Reading a nanobody interface on a bacterial Rieske domain, one substitution at a time

The most distinctive residue of this site is an aspartate on a loop of the target, an exposed negative charge that the starting binder met with residues from its first CDR loop. The target is a bacterial Rieske domain-containing protein, and the binder is a nanobody. The structures and the verdicts below were all computed; no affinity was measured, so every outcome is a forecast.

Target sequence: MSVQFPLTNLLPNRGVAALLPGDVQVAVFRTSDDRVYALSNIDPFSRAAVMSRGIVGDRDGVPVAVSPMHKNAFDLRTGVCVDDPEVSLAVFPVRVDAGMVMVGAP
Starting nanobody sequence: EVQLQESGGGLVQAGGSLRLSCAASGRTSSISRTGWFRQAPGKEREFVAEIGWNGGKTYYADSVKGRFTISRDNAKNTVYLQMNSLKPEDTAVYYCAAKALFSKEYDYWGQGTQVTVSS

Here is the predicted structure of the unmutated complex.
Amino acid sequence: MSVQFPLTNLLPNRGVAALLPGDVQVAVFRTSDDRVYALSNIDPFSRAAVMSRGIVGDRDGVPVAVSPMHKNAFDLRTGVCVDDPEVSLAVFPVRVDAGMVMVGAP
Amino acid sequence: EVQLQESGGGLVQAGGSLRLSCAASGRTSSISRTGWFRQAPGKEREFVAEIGWNGGKTYYADSVKGRFTISRDNAKNTVYLQMNSLKPEDTAVYYCAAKALFSKEYDYWGQGTQVTVSS
């Protein structure tokens, strides 16, 4: 249960949306050190599918995605909101193989 | 290590205004939310206002809502509390406090600044 797309579609410090089977929307991010991360595309505060448009950044060594709606920051590794640790985004498996980003399957 | 320093307190007549500042120094990237508390003589410390690290969601105690405004200037690592329509019951020591990333508790505290509102 997975989707794949070329890494060239995902610029450094950017996010893209991907749709897994079952209408599961995932935001896939690439950090400047070329690591990739996948979180739910649904902002848990606004319920809008906007996380892929978020800003990729760093908070005290923690790689984060910042939602465009309410500017909440989420740890890219764990999905946990740095400002409200009781709130988190679902984390999805993701890897890069032979220039392809592969989302959703271990 | 994070240090917080309040300023802007003083004596003011009822109906007047003051603006408090809370300047953060040290490892300021480790701060998430910043807020203000106050403590009057013989009373427990009470929450006044809170603001997110990026100027996001704000929250106010009912007793100050509509009169006080919290804001921040990220370039200066400073949080402000604009206090309007001051009343004698606003007289207190005002403390700046901040939460670390991922913390539910206020981990850092300033020394406090006195606000005195005369009738």

Residues are numbered sequentially along each chain, not by an antibody scheme. The aspartate is D60 of the target. In the starting model, binder R27 formed a salt bridge with it and S29 a hydrogen bond. Next to D60 sat R59, packed against by binder W53 (CDR2) and L101 (CDR3). Deeper in the site lay a greasy patch around target V62, V80 and V82, where binder F102 (CDR3) was buried. At the edges, binder N54 (CDR2) lay against target K71, S32 and R33 (CDR1) met target D83, and K104 (CDR3) paired with target E86. Each trial below made one substitution in the template, meaning the best design so far.

Trial 1 was S30Q, in CDR1. Affinity annotation (S30Q): a large predicted decline from the template, which stayed as it was. The serine had only grazed target D60. With glutamine, the model settled on no reliable pose, so there were no new contacts to compare. Glutamine is longer than serine but brings no charge to set against the aspartate; that may be part of the story, though it doesn't explain so large a fall.

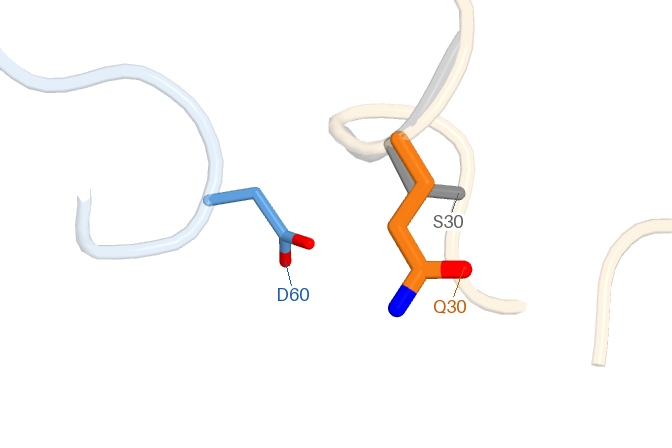
Close-up of S30Q laid onto the earlier design's pose, with the old side chain in gray, the new one in orange and the target's D60 in blue. In every panel, a dashed line is a polar contact in that particular model; the text follows the consensus of the predictions, so the two can differ.

Trial 2 was N54R, in CDR2. I'd call N54R a clear loser for binding the target, as predicted, and the template was kept. The asparagine had packed against target K71. Arginine is larger and positively charged, so it may have been unwelcome beside a lysine. That is only an inference, since the variant had no dependable modelled pose.

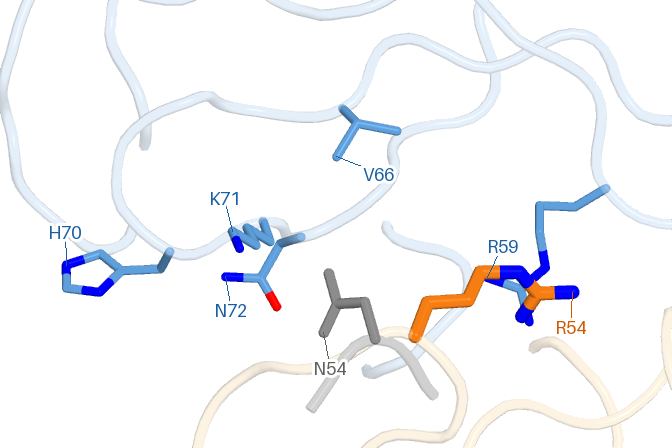
Close-up of N54R laid onto the earlier design's pose, with the target's R59, V66, H70, K71 and N72 drawn.

Trial 3 returned to position 30 with S30R. If we introduced S30R, what we would expect to see was tighter binding, and the substitution was carried into the template. Where serine had made only slight contact with target D60, arginine packed against it and formed a salt bridge. Opposite charges probably account for the gain, and they also separate arginine from the uncharged glutamine tried earlier. One contact went missing elsewhere: F102 no longer packed on target C81.

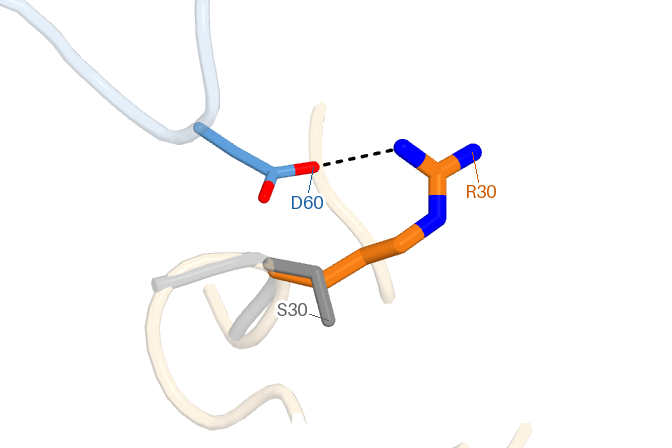
Close-up of S30R, with the target's D60 drawn.

Trial 4 was S103A, in CDR3. Think of S103A as a severe downgrade to predicted binding in this template, which was left unchanged. The serine had made only marginal contact with target P85, and the alanine variant gave no trustworthy pose. Removing one small hydroxyl from a residue that did so little doesn't obviously explain a fall of that size, and the contacts offer no answer.

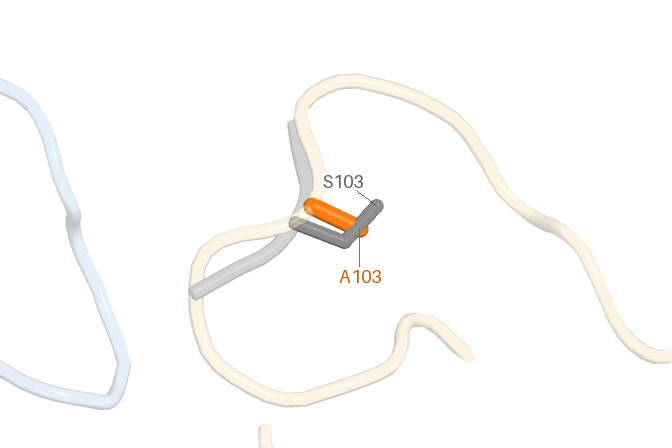
Close-up of S103A laid onto the earlier design's pose, with no target residue close enough to be drawn.

Trial 5 was G56F, in CDR2. Affinity annotation (G56F): a predicted improvement over the template, so phenylalanine was kept. The glycine, having no side chain, had made no lasting contact with the target. Phenylalanine packed against target H70. A broad aromatic surface laid against a histidine ring is a plausible source of the gain.

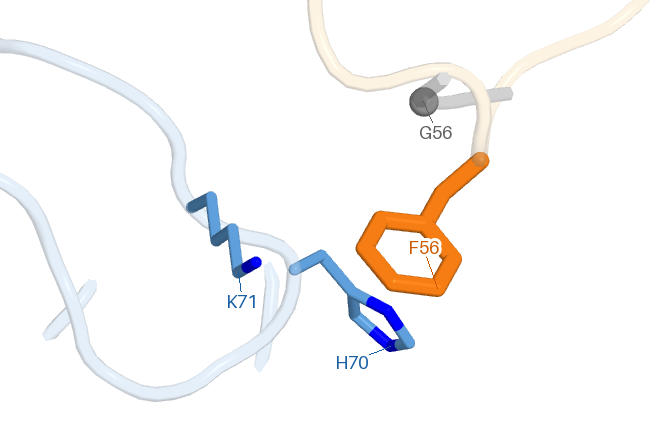
Close-up of G56F, with the target's H70 and K71 drawn.

Trial 6 was S29L, in CDR1. I'd call S29L roughly neutral for binding, by prediction, and the template did not change. The serine had both hydrogen-bonded to target D60 and packed against it. Leucine kept the packing but, having no polar group, lost the hydrogen bond. The larger side chain may have made up for that loss.

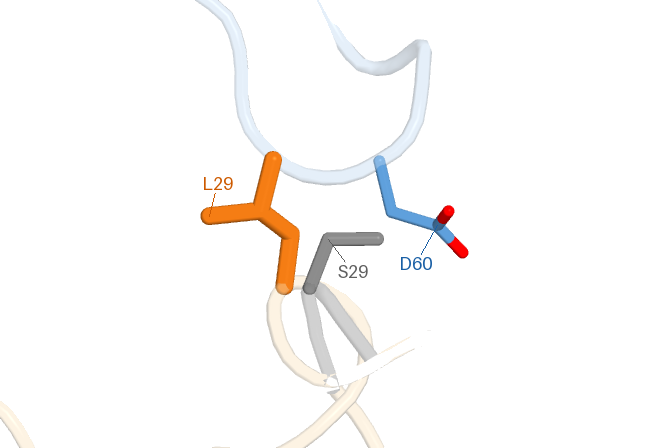
Close-up of S29L, with the target's D60 drawn.

Trial 7 was L101F, in CDR3. If we introduced L101F, what we would expect to see was much looser binding, and the template stayed. The leucine had packed on target R59 and V82. Phenylalanine is also hydrophobic, yet its pose could not be modelled with confidence. Perhaps its bulkier ring did not fit the space leucine had filled.

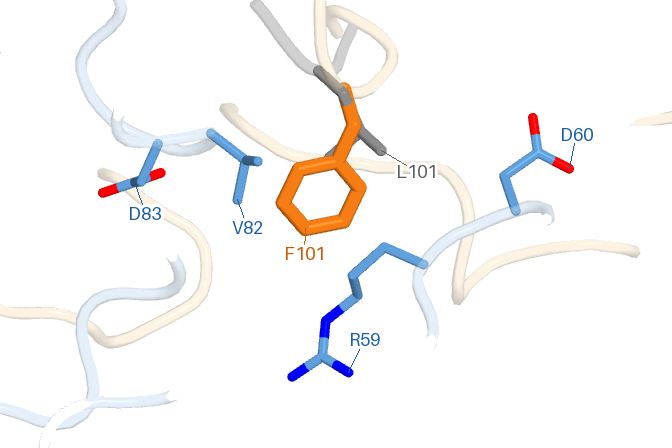
Close-up of L101F, with the target's R59, D60, V82 and D83 drawn.

Trial 8 went back to position 54 with N54D. Think of N54D as a steep downgrade to predicted binding; the template was retained. By now the asparagine was hydrogen-bonding to the backbone of target H70 and to N72, as well as packing on K71. Aspartate is almost the same size, and its negative charge might have been expected to suit K71, but no firm pose emerged. Charge against the lysine therefore can't explain both failures here. What arginine and aspartate share is the loss of asparagine's neutral amide, which may be what this spot needs.

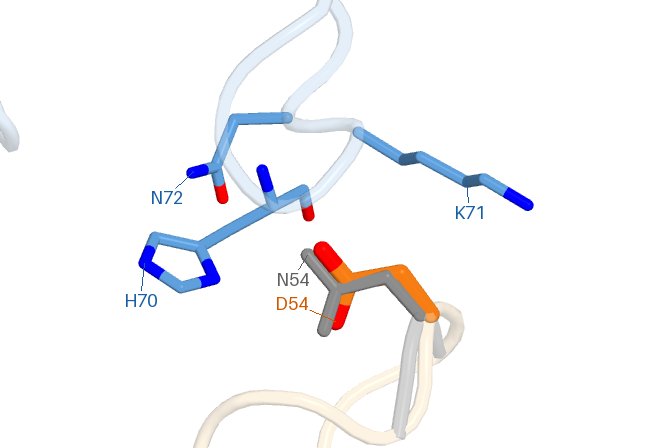
Close-up of N54D laid onto the earlier design's pose, with the target's H70, K71 and N72 drawn.

Trial 9 was R27G, in CDR1. Affinity annotation (R27G): a plain predicted decline from the template, which was not altered. Arginine's salt bridge with target D60 disappeared, and glycine put nothing in its place. F102 regained its packing on target C81, but that did not rescue the design. Losing a charge partner for the aspartate is the likely reason, even with R30 still present.

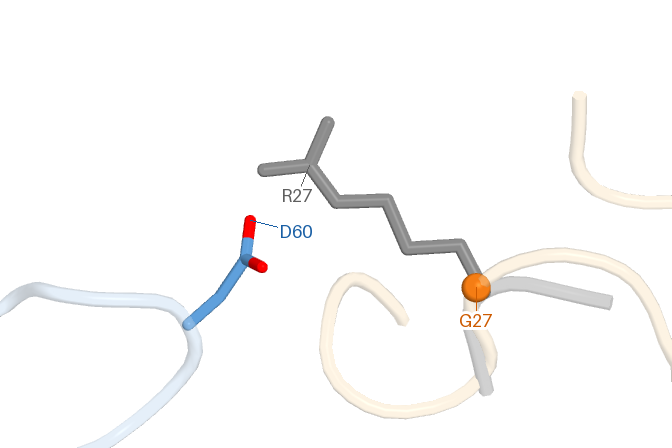
Close-up of R27G, with the target's D60 drawn.

Trial 10 was F102V, in CDR3. I'd call F102V a heavy loser for binding the target, on the prediction, and the template stood. The phenylalanine had packed on target V62, D75, V80 and V82, while its backbone hydrogen-bonded to the backbone of V82. Valine is hydrophobic too, but much smaller, and it probably left part of this patch unfilled. No reliable pose was available to confirm that.

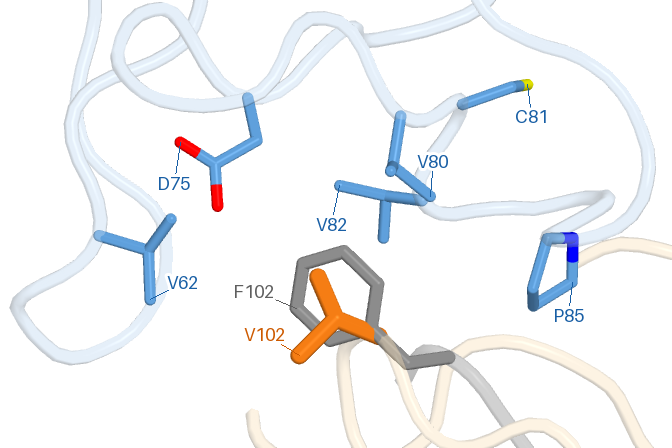
Close-up of F102V, with the target's V62, D75, V80, C81, V82 and P85 drawn.

Trial 11 was L101P, in CDR3. If we introduced L101P, what we would expect to see was far looser binding, so leucine remained in the template. Its contacts with target R59 and V82 had no confident counterpart in the proline model. Proline is compact and rigid, while the phenylalanine tried earlier is bulky. Since both are nonpolar, greasiness alone does not seem to be enough here; leucine's own size and shape may matter.

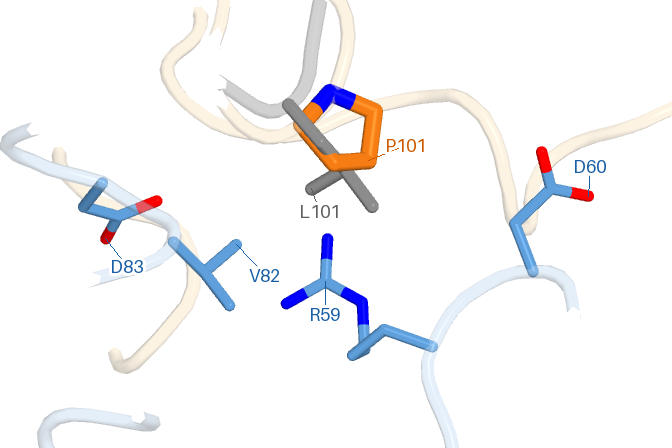
Close-up of L101P, with the target's R59, D60, V82 and D83 drawn.

Trial 12 was W53Y, in CDR2. Think of W53Y as an upgrade to predicted binding, and tyrosine entered the template. Tryptophan had packed on target R59; tyrosine did so too, and also reached D83. Nearby, S32 exchanged its packing on D83 for a hydrogen bond to it, while the backbone hydrogen bond from I31 to R59 was lost. The smaller aromatic ring seems to have suited the space between these two target residues, though the changes around it make the cause hard to pin down.

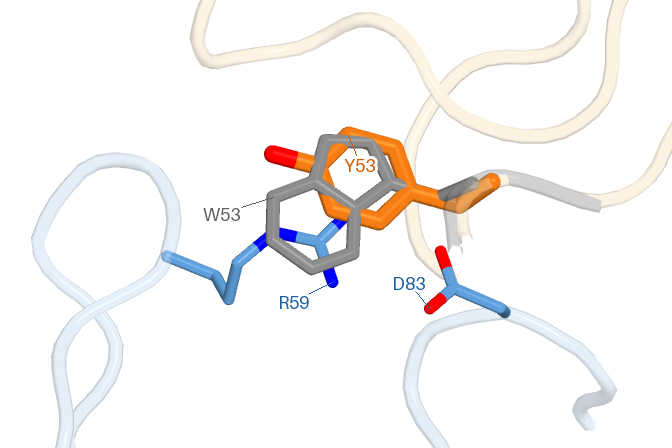
Close-up of W53Y, with the target's R59 and D83 drawn.

Trial 13 was G52W, in CDR2. Affinity annotation (G52W): no real predicted departure from the template, which was kept. The glycine had made no stable contact with the target. Tryptophan packed on target F45, D83 and D84, R33 gained a salt bridge with D84, and the I31 backbone hydrogen bond to R59 returned. Against that, Y53 lost its packing on D83, and S32 swapped its hydrogen bond to D83 for packing. The gains and losses may simply have cancelled out.

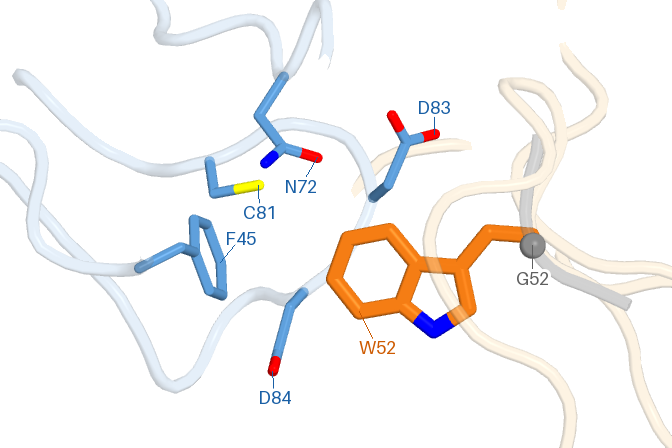
Close-up of G52W, with the target's F45, N72, C81, D83 and D84 drawn.

Trial 14 was S29R, in CDR1. I'd call S29R about neutral for predicted binding, and serine stayed in the template. Arginine packed on target D60 but lost serine's hydrogen bond and gained no salt bridge. With R27 and R30 already paired with that aspartate, a third arginine may have had little to add.

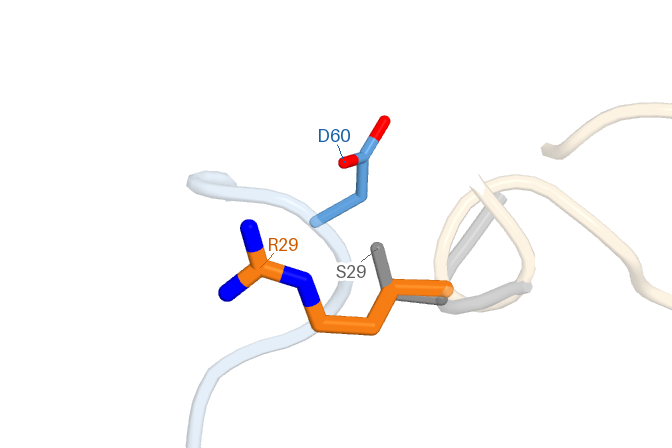
Close-up of S29R, with the target's D60 drawn.

Trial 15 was Y53K, in CDR2. If we introduced Y53K, what we would expect to see was much looser binding, and the template was unchanged. Tyrosine had packed on target R59 and D83. Lysine gives up the aromatic ring and places a positive charge near R59, a likely handicap, though the model offered no secure pose to inspect.

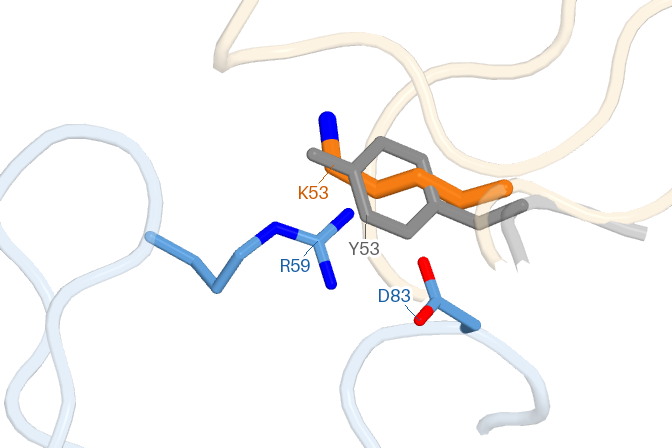
Close-up of Y53K laid onto the earlier design's pose, with the target's R59 and D83 drawn.

Trial 16 was Y53A, at the same position. Think of Y53A as a major downgrade to predicted binding; tyrosine was retained. Alanine still touched target D83 but no longer packed on R59. S32 lost its hydrogen bond to D83, keeping only packing, and L101 lost its hold on V82. Alanine is probably too small to cover R59, which fits the idea that an aromatic ring matters here.

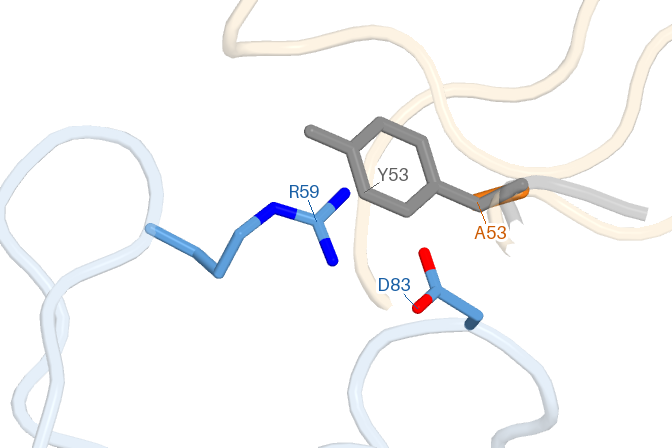
Close-up of Y53A, with the target's R59 and D83 drawn.

Trial 17 was S103A again, now in a template that also carried F56 and Y53. Affinity annotation (S103A): essentially no predicted departure from the template, which stayed put. Serine and alanine alike made only a glancing contact with target P85. The same substitution had fared very differently before, and the contacts don't say why.

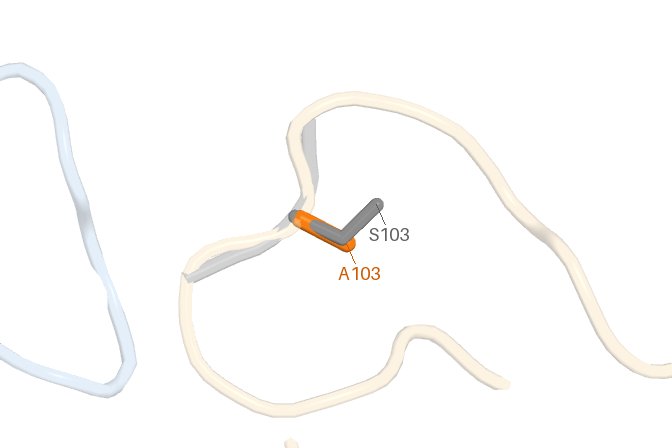
Close-up of S103A, with no target residue close enough to be drawn.

Trial 18 was F102M, in CDR3. I'd call F102M a loser for binding the target, by prediction, and phenylalanine kept its place. Methionine still packed on target V62 and V82 and preserved the backbone hydrogen bond to V82, but the packing on D75 and V80 was gone. A flexible, non-aromatic chain probably covers this patch less fully than a phenyl ring.

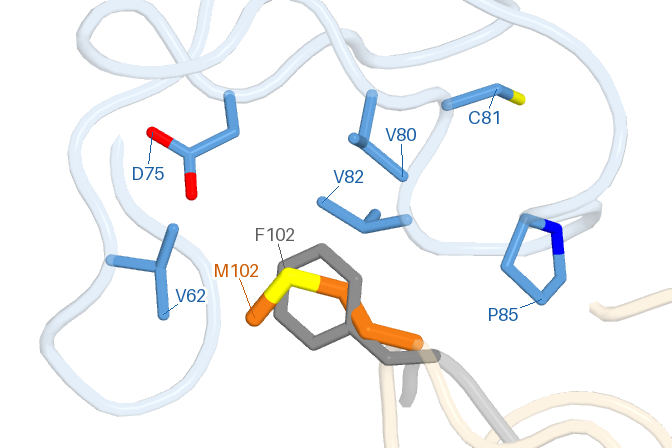
Close-up of F102M, with the target's V62, D75, V80, C81, V82 and P85 drawn.

The best design overall was therefore the starting nanobody with S30R/G56F/W53Y, predicted to be far better than the start.

Final nanobody sequence: EVQLQESGGGLVQAGGSLRLSCAASGRTSRISRTGWFRQAPGKEREFVAEIGYNGFKTYYADSVKGRFTISRDNAKNTVYLQMNSLKPEDTAVYYCAAKALFSKEYDYWGQGTQVTVSS

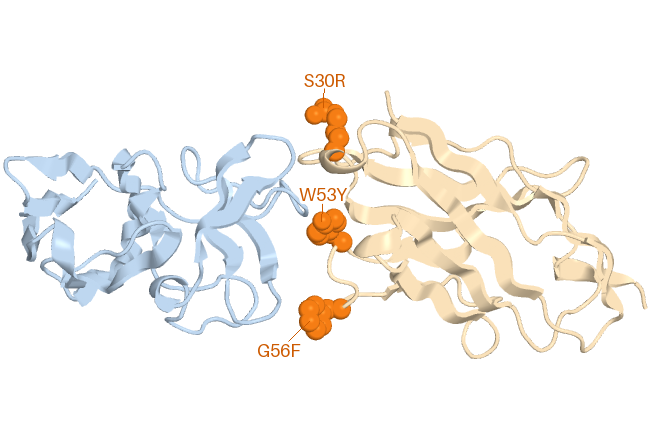
The whole final complex, with the target in pale blue, the binder in pale orange and the side chains that differ from the start as orange spheres.

What does this target want from a binder? The predictions favor positive charge facing target D60: arginine at 27 and 30, with position 29 tolerant of serine, leucine or arginine. They favor an aromatic side chain at 53 to cover R59, with tyrosine ahead of tryptophan, and lysine or alanine best avoided. At 54 they favor the neutral amide of asparagine over either charge tried. At 56, phenylalanine against H70 beat glycine, though no other side chain was tested there.

In CDR3, the predictions favor leucine at 101, against R59 and V82, over phenylalanine or proline. They favor phenylalanine at 102, filling the patch around V62, V80 and V82, over valine or methionine. K104 also reaches P85 and E86, but it was never varied, so its importance remains open. Position 103 offers no firm rule, because the same alanine gave two different results. Finally, new contacts alone are not a reliable guide: tryptophan at 52 gained several and was predicted to bind no better.